Biochemist: The target is the abasic site processing protein from Gammaproteobacteria: MCGRFNNHLPRMHGWSEMLGSWPAVPLSYNVAPSSKIAAFFASDDRQLLGAAMRWGMVPSWAREFTSKYATFNARLESLAEKPTFADAWKMRRRCVIPMAGYYEWRQNEHGEKQPVYISDQETGLLVAAGLYEPWADQLSCTMITKAAITPLKDIHHRMPILLTQQAGQDWLHGDSLKLDATKQQLMAAKSPNVVYWPVSRAVGNPRNDNAKLIDAVDTD

The starting design is a 65-residue minibinder: MKLLTVPELHARIARLFRQMNAKLARGGLSKRQKKRIIYRYARLINITYRQGDAAYEREARAARQ

Co-folded model of the target and the binder:
């Protein structure tokens, strides 16, 4: 379950140039759910817009701008049937969520969990597929996940849907596809090549926020 | 004398990823050789972020004015 990431984003060719102006959000090496994060969506005239959104979807019918459920991830396999995500999926409220990299916990044969930092091998910038929902004058979002593929399935059984630039354009602007076809295209989409390394268990505490959190550690 | 800006920090990090990718793209590397390259570049990336901590703090302070 992708629940932590580093938003100290390297400015890269491609995605960062395409995304344009970035919203003001707190920087952290250890962004946790319910934080305000940068997410980007297409306007009606196909212009890319950035907004600060709550990471953890709050459906428009909720009484308060919060959720007691873990809504920061939405499983692609079932999100169309979940009340929290169904409207955003049906109404095509699509976004992308840029990350410098994210953390996942690999369980060893003794049941011990080892955090691992995962990033784009070439650019150091990952872009995940997301959905967003308005609640009054605020925005919230969720990161779409699927069953992990190699090499990420060696770390954890779920992964965010990581987009190449072309797949991201297709996701944000692809209004010609039926929703079932979109689901299949996202499920089958090629992910960018990733690199990963083990990091300190200090990342487990969401109050820790410093560059040491991405330092590679020795593991046995 | 010159202080590192956040854009300069990010450009250095991007260059490190590009260099790592170029080395990993070589043919004939074993799994062990690939892990050694990754481990080396992970440390360089971390060092670069640490050197840039002051740049992030300066930008955050300026934004609060």
């Amino acid at each position: 379950m992708c629940g932590r990431f580093n938003n100290h984003l390297p400015r890269m060719h491609g995605w960062s140039e395409m995304l344009g102006s970035w919203p003001a959000v707190p920087l952290s090496y250890n962004v946790a759910p319910s934080s305000k994060i940068a997410a980007f969506f297409a306007s009606d005239d196909r212009q890319l817009l950035g907004a600060a959104m709550r990471w953890g979807m709050v459906p428009s019918w909720a009484r308060e701008f919060t959720s007691k459920y873990a809504t920061f991830n939405a499983r692609l396999e079932s999100l169309a049937e979940k009340p929290t995500f169904a409207d955003a999926w049906k109404m095509r409220r699509r976004c992308v969520i840029p990350m410098a990299g994210y953390y996942e916990w690999r369980q060893n044969e003794h049941g011990e969990k080892q955090p691992v930092y995962i990033s784009d091998q070439e650019t150091g910038l990952l872009v995940a597929a997301g959905l967003y929902e308005p609640w009054a004058d605020q925005l919230s979002c969720t990161m779409i996940t699927k069953a992990a593929i190699t090499p990420l399935k060696d770390i954890h059984h779920r992964m965010p849907i990581l987009l190449t630039q072309q797949a991201g354009q297709d996701w944000l602007h692809g209004d010609s596809l039926k929703l079932d076809a979109t689901k299949q295209q996202l499920m089958a989409a090629k992910s960018p090549n990733v690199v990963y390394w083990p990091v300190s268990r200090a990342v487990g505490n969401p109050r820790n926020d410093n560059a040491k959190l991405i330092d590679a550690v020795d593991t046995d | 004398m010159k202080l590192l800006t956040v854009p300069e920090l990010h450009a250095r990090i991007a260059r490190l990823f590009r260099q790592m990718n170029a080395k990993l793209a070589r043919g004939g590397l074993s799994k062990r050789q690939k892990k050694r390259i990754i481990y080396r570049y992970a440390r360089l990336i971390n060092i670069t972020y640490r050197q840039g901590d002051a740049a992030y703090e300066r930008e955050a302070r300026a934004a609060r004015q």

Where does it sit?

Structural biologist: Its first helix lies against the target's Leu9 to Met12, Ser119 to Gly124, and Val195. Its second reaches target residues including His8, Tyr29, Trp197 and the stretch around Asp215. The structures and effects are all computed predictions, not measurements.

Biochemist: What does F17H+I47R+R50E do?

Structural biologist: Binder Phe17 rests against target Ser119, Thr123 and Gly124, Ile47 has no stable contact, and Arg50 touches target Lys212 and forms a salt bridge with Asp215. The variant comes out ahead in the prediction and becomes the current lead. His17 hydrogen-bonds to the target backbone at Asp120 and Gln121, Glu50 meets target Ala211, and Arg47 finds no partner. A polar ring may suit that exposed backbone, but no substitution can be credited alone.

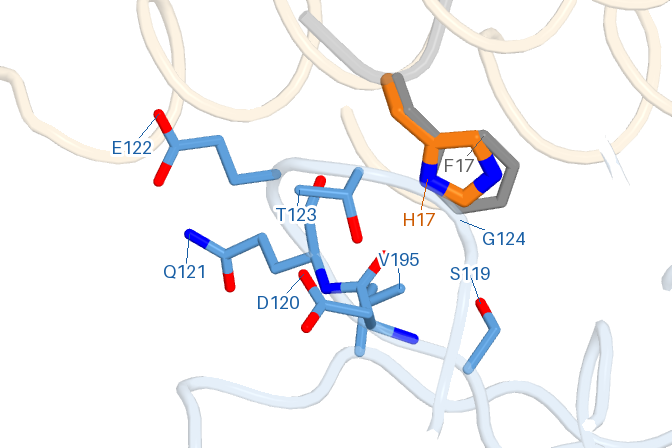
F17H beside target Ser119 to Gly124, with the old side chain gray, the new one orange and target residues blue. These views use one predicted model apiece and draw its polar contacts as dashes; only those that persist from model to model count as bonds in the text.

Biochemist: And I38F+Y49H+Y56D on that lead?

Structural biologist: Binder Ile38 touches target Val195 and Trp197, and Tyr56 touches target His8 and Leu27. Binder Tyr49 sits among target His8, Tyr29 and Ile214, hydrogen-bonding to the His8 backbone. Predicted binding is far weaker, and the binder cannot be placed reliably. Disturbed packing along the second helix is a plausible cause.

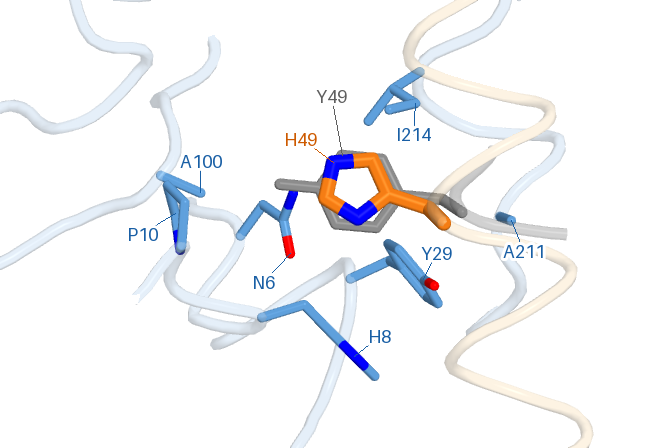
Y49H, overlaid on the earlier pose, with target His8, Tyr29 and Ile214.

Biochemist: What about H17R+Y56V?

Structural biologist: Binder His17 bonds to the target loop's backbone, while Tyr56 lies against target His8 and Leu27. The prediction is about level, so the lead stays. The binder shifts, with Arg17 touching target Thr123 and Val56 making no lasting contact. A new salt bridge from binder Arg47 to target Asp215 may offset the lost bonds.

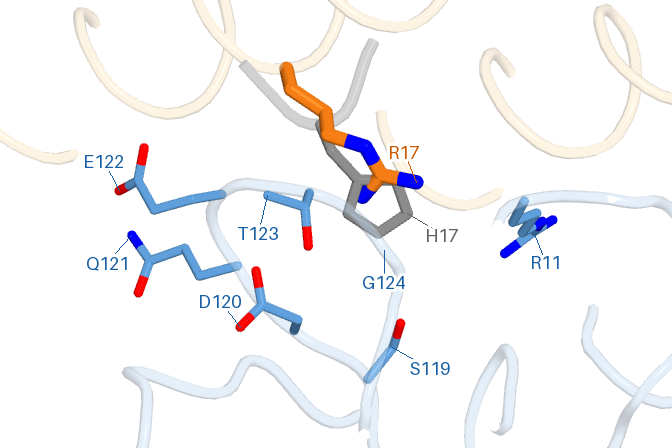
H17R with target Arg11 and Ser119 to Gly124.

Biochemist: How does N46D fare?

Structural biologist: Binder Asn46 lies against target Asp215. The substitution brings a large predicted loss, with no dependable placement. Aspartate is nearly the same size as asparagine, so repulsion between neighbouring negative charges is the likely reason.

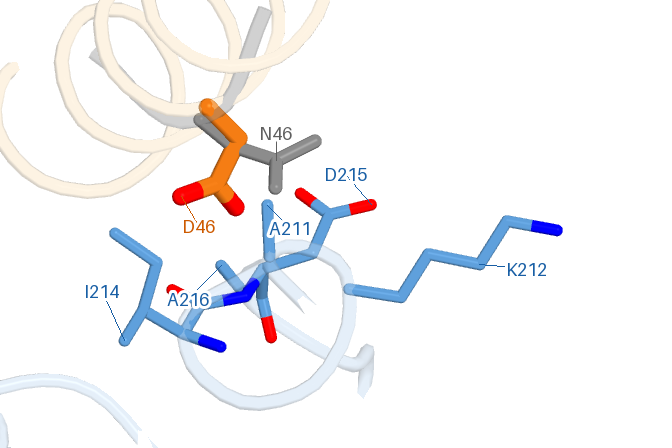
N46D, overlaid on the earlier pose, with target Ala211, Lys212 and Asp215.

Biochemist: And R18P?

Structural biologist: Binder Arg18 only grazes target Glu122. Predicted binding is essentially unchanged, and the substitution is not kept. Pro18 grazes the same residue, suggesting this position contributes little. Proline often disrupts helices, but no net cost shows here.

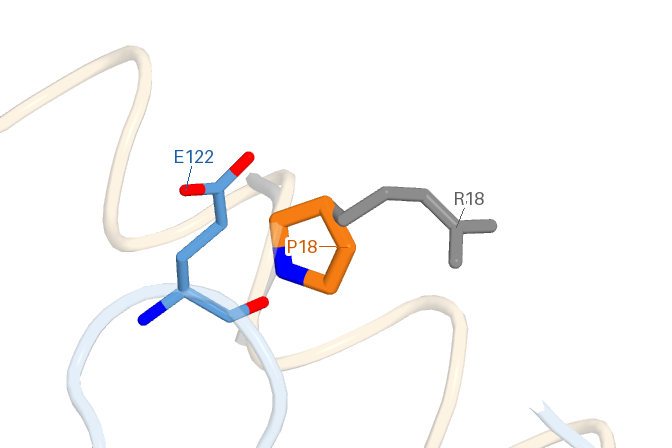
R18P beside target Glu122.

Biochemist: What happens with H10Y+N21T?

Structural biologist: Binder His10 lies along target Leu9 to Arg11, with backbone hydrogen bonds, and Asn21 hydrogen-bonds to target Gln121. This is a better predicted binder, and both substitutions carry forward. Tyr10 rests on target His8, while Thr21 bonds to the backbone of target Gln121 and still touches Glu122. The larger ring or the backbone bond could be responsible.

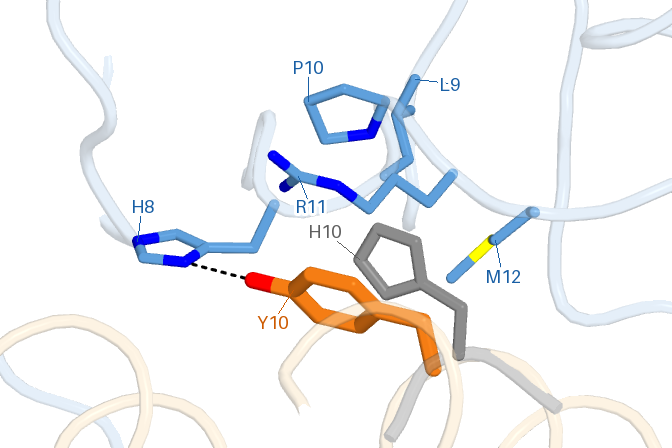
H10Y with target His8 to Met12.

Biochemist: What does M20R do to the new lead?

Structural biologist: Binder Met20 leans on target Val195. The modelled interaction gets much weaker. Arg20 still reaches that valine, but binder His17 loses its bond to the target Gln121 backbone. A charged group probably suits this nonpolar contact poorly and unsettles the neighbouring histidine.

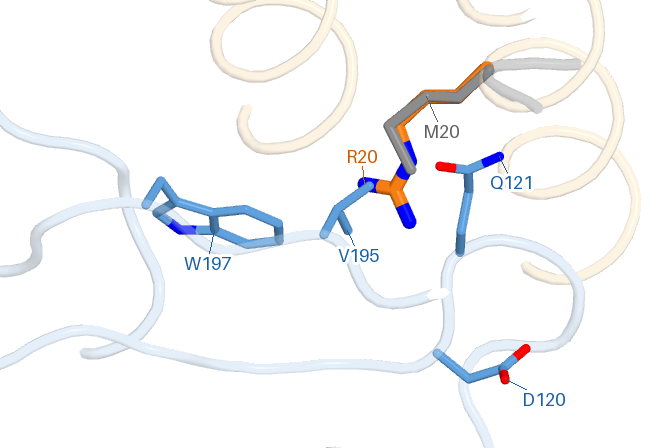
M20R with target Asp120, Gln121, Val195 and Trp197.

Biochemist: And Y10I?

Structural biologist: Binder Tyr10 touches target His8. The variant comes out far behind in the prediction. Ile10 contacts target Arg11 and Met12 instead, and hydrogen bonds gained elsewhere do not compensate. A short, branched side chain may be a poor replacement for a flat ring against this loop.

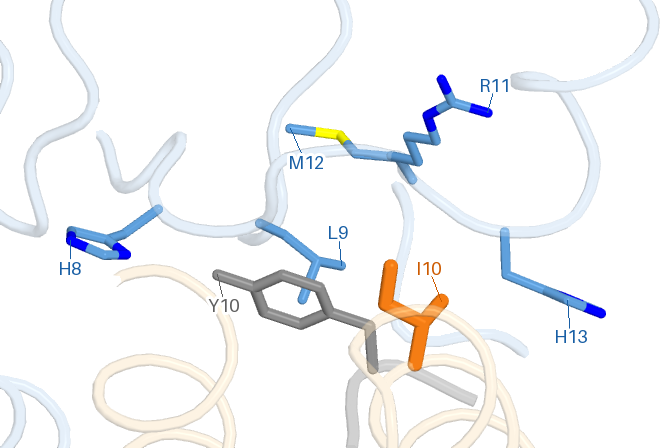
Y10I with target His8, Arg11 and Met12.

Biochemist: How about D53G?

Structural biologist: Binder Asp53 touches target Tyr29 and hydrogen-bonds to it. Predicted binding is weaker. Gly53 has no persistent contact, so the missing bond is a likely cause, perhaps along with glycine's tendency to loosen helices.

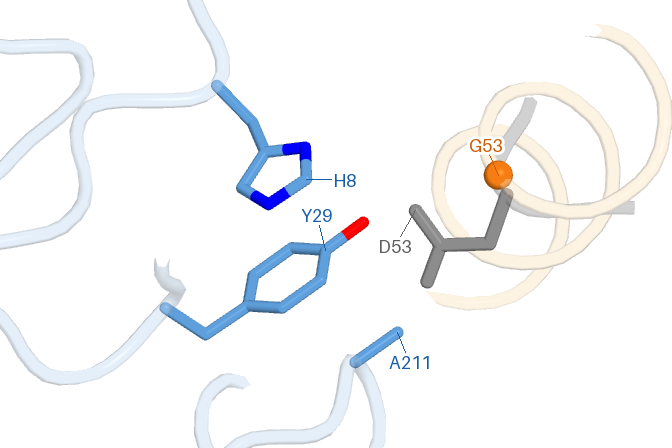
D53G with target His8, Tyr29 and Ala211.

Biochemist: What about L9Y?

Structural biologist: Binder Leu9, in the first helix, has no regular contact with the target. The result is a predicted gain, making this the current lead. Tyr9 has no such contact either. Binder Tyr10 picks up target Pro10 and binder Tyr56 leaves target Leu27, so the effect may be indirect, but the contacts do not really explain it.

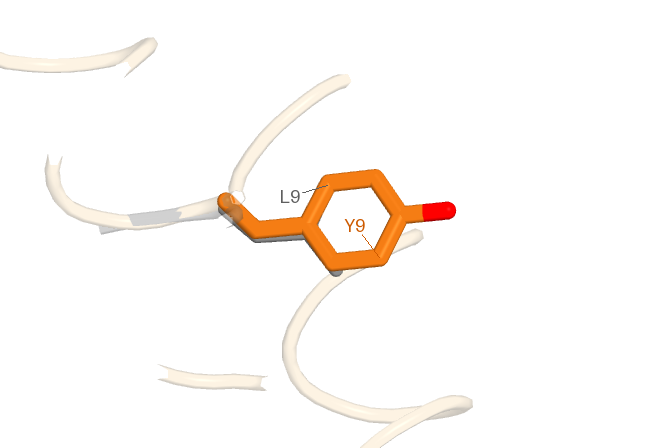
L9Y, with no target residue near enough to draw.

Biochemist: And L24Y?

Structural biologist: Binder Leu24 rests against target Gln121. The variant is a much poorer predicted binder. Tyr24 hardly reaches that glutamine, and binder His17 loses its bond to the glutamine's backbone. Tyrosine may fit awkwardly enough here to disturb the hold on the loop.

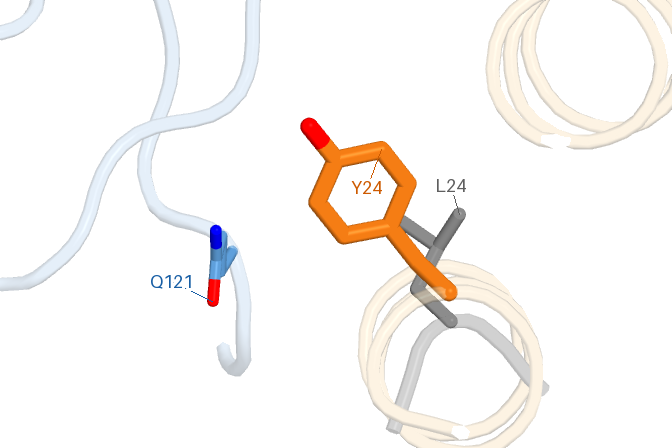
L24Y beside target Gln121.

Biochemist: What does M20R+E50R give?

Structural biologist: Binder Met20 touches target Val195, while Glu50 now just brushes target Ala211 and Lys212. The modelled interaction gets weaker. Arg50 forms a salt bridge with target Asp215. Arg20 bonds to the target backbone at Asp120 and Gln121, while binder His17 loses those same bonds. The arginine seems to compete with the histidine, so its new bonds are an exchange rather than an addition.

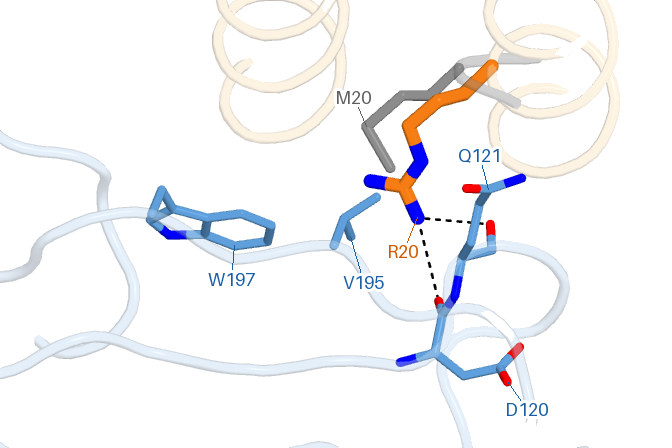
M20R with target Asp120, Gln121, Val195 and Trp197.

Biochemist: And E50Q+D53Q?

Structural biologist: Binder Glu50 is at the fringe of the interface, and Asp53 bonds to target Tyr29. There is a large predicted loss. Gln50 settles against target Ala211, but Gln53 only skims target His8 and Tyr29. Losing the tyrosine bond fits the D53G result, though removing negative charge at either position may also matter.

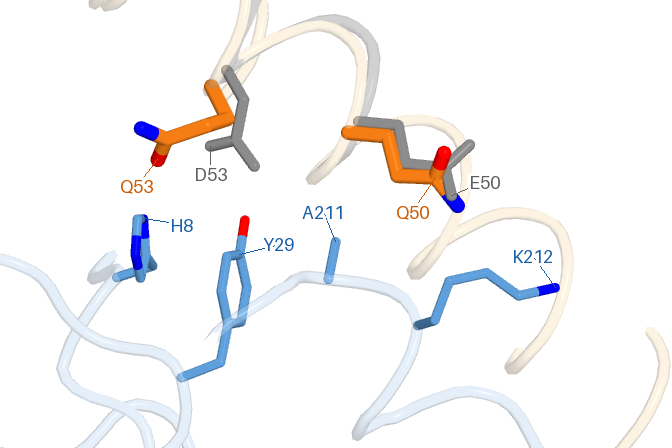
E50Q+D53Q with target His8, Tyr29, Ala211 and Lys212.

Biochemist: How does L24F compare with the lead?

Structural biologist: Again, binder Leu24 touches target Gln121. Predicted binding is about the same, so leucine stays. Phe24 preserves the contact. Since a ring is tolerated, the trouble with tyrosine here probably comes from its hydroxyl.

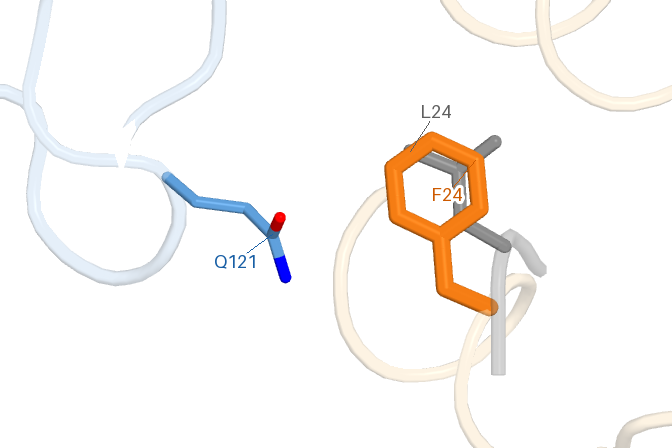
L24F beside target Gln121.

Biochemist: What about Y10I+I38L+R43K?

Structural biologist: Binder Tyr10 now lies on target Leu9 and Pro10, Ile38 spans target Val195 and Trp197, and Arg43 brushes target Asp215 and Ala216. This variant falls far behind in the prediction. Ile10 touches target Leu9 and Arg11 to His13 but misses Pro10, Leu38 loses target Val195, and Lys43 stays marginal. Binder His17 and Tyr49 also lose backbone bonding to target Gln121 and His8, respectively. Y10I was costly alone and may explain much of this.

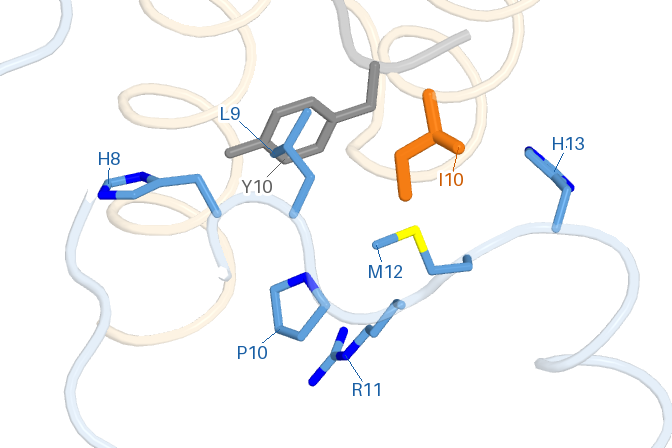
Y10I with target His8 to His13.

Biochemist: And H17Q+Y49E?

Structural biologist: Binder His17 bonds to the target backbone at Asp120 and Gln121, and Tyr49 nestles among target His8, Tyr29 and Ile214. Predicted binding is much weaker, with no trustworthy arrangement of the complex. Each helix loses a well-connected ring, and either loss could be to blame.

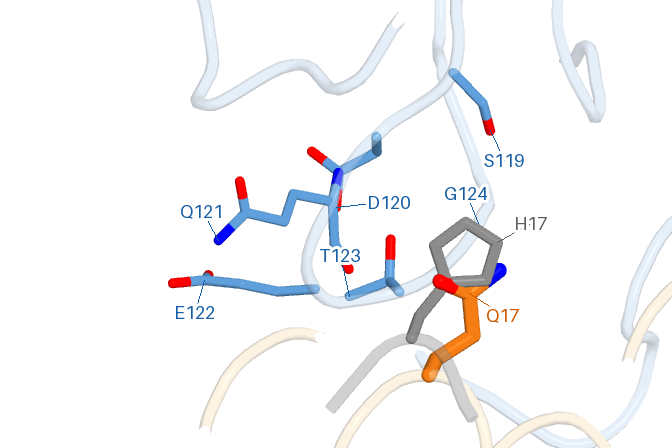
H17Q with target Ser119 to Gly124.

Biochemist: What happens with T21R+A42R+N46R?

Structural biologist: Binder Thr21 bonds to the target Gln121 backbone, Ala42 sits against target Trp197, and Asn46 bonds to the target Ala211 backbone beside Asp215. The variant is a far poorer predicted binder, and its position is uncertain. Arginines may crowd these close contacts despite the acidic target residues nearby, though their effects cannot be separated.

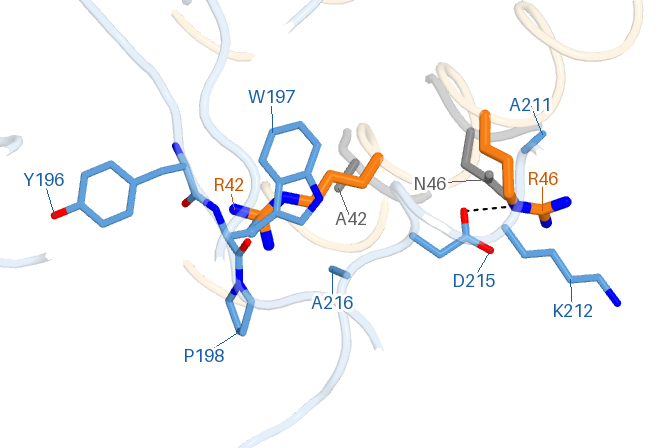
A42R+N46R with target Trp197, Ala211 and Asp215.

Biochemist: And H17Q+M20V?

Structural biologist: Binder His17 lies along target Asp120 to Gly124, and Met20 reaches target Val195. The modelled interaction gets far weaker, leaving no reliable structure to inspect. Glutamine may not reproduce the ring's fit, and valine is shorter than methionine and less suited to a helix. Neither substitution appears alone, so the cause stays open.

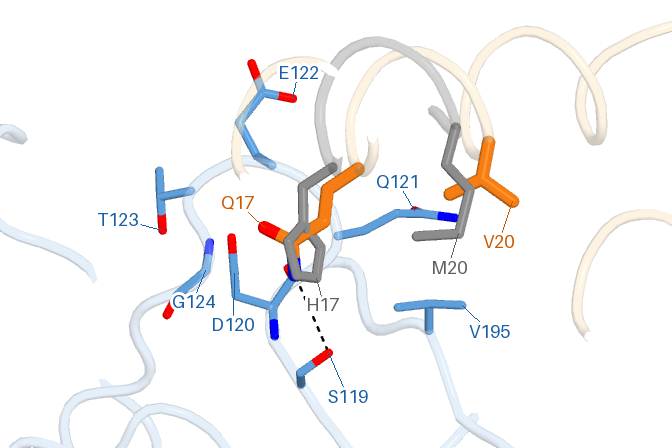
H17Q+M20V with target Ser119 to Gly124 and Val195.

Biochemist: Which design is best overall?

Structural biologist: The one carrying L9Y+H10Y+F17H+N21T+I47R+R50E. Its predicted binding is far stronger than the starting design's, and its interface is confidently modelled.

Its sequence is: MKLLTVPEYYARIARLHRQMTAKLARGGLSKRQKKRIIYRYARLINRTYEQGDAAYEREARAARQ

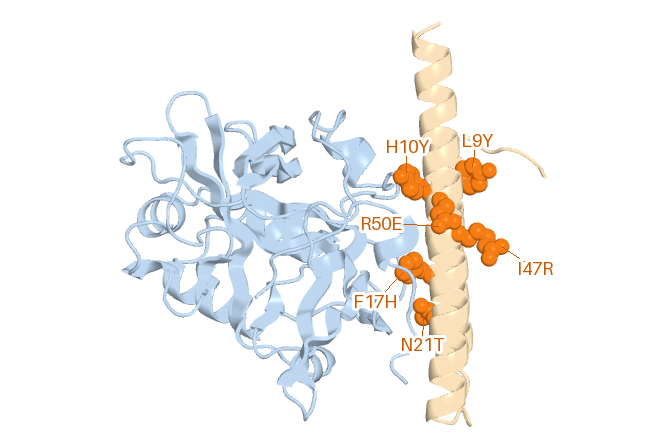
The whole final complex, with the target pale blue, the binder pale orange and side chains that differ from the start as orange spheres.

Biochemist: So what does this target want from a binder?

Structural biologist: The predictions favor hydrogen bonds to exposed target backbone, supported by nonpolar packing. On the binder's first helix, that means His17 and a small polar residue such as Thr21 at the target loop around Gln121. They also favor a ring at position 10, methionine at 20 against target Val195, and leucine or phenylalanine at 24. Tyrosine at 9 helps for unclear reasons.

On the second helix, the favored design sets Ile38 and a small Ala42 against target Trp197, and Tyr49 among target His8, Tyr29 and Ile214, although the evidence for these comes from combined substitutions. Single substitutions support neutral Asn46 beside target Asp215, and Asp53 bonding to target Tyr29.

The predictions argue against isoleucine at binder position 10, arginine at 20, tyrosine at 24, aspartate at 46, glycine at 53, and arginines together at 21, 42 and 46. A new contact appears to be worth little if it displaces one that already fits.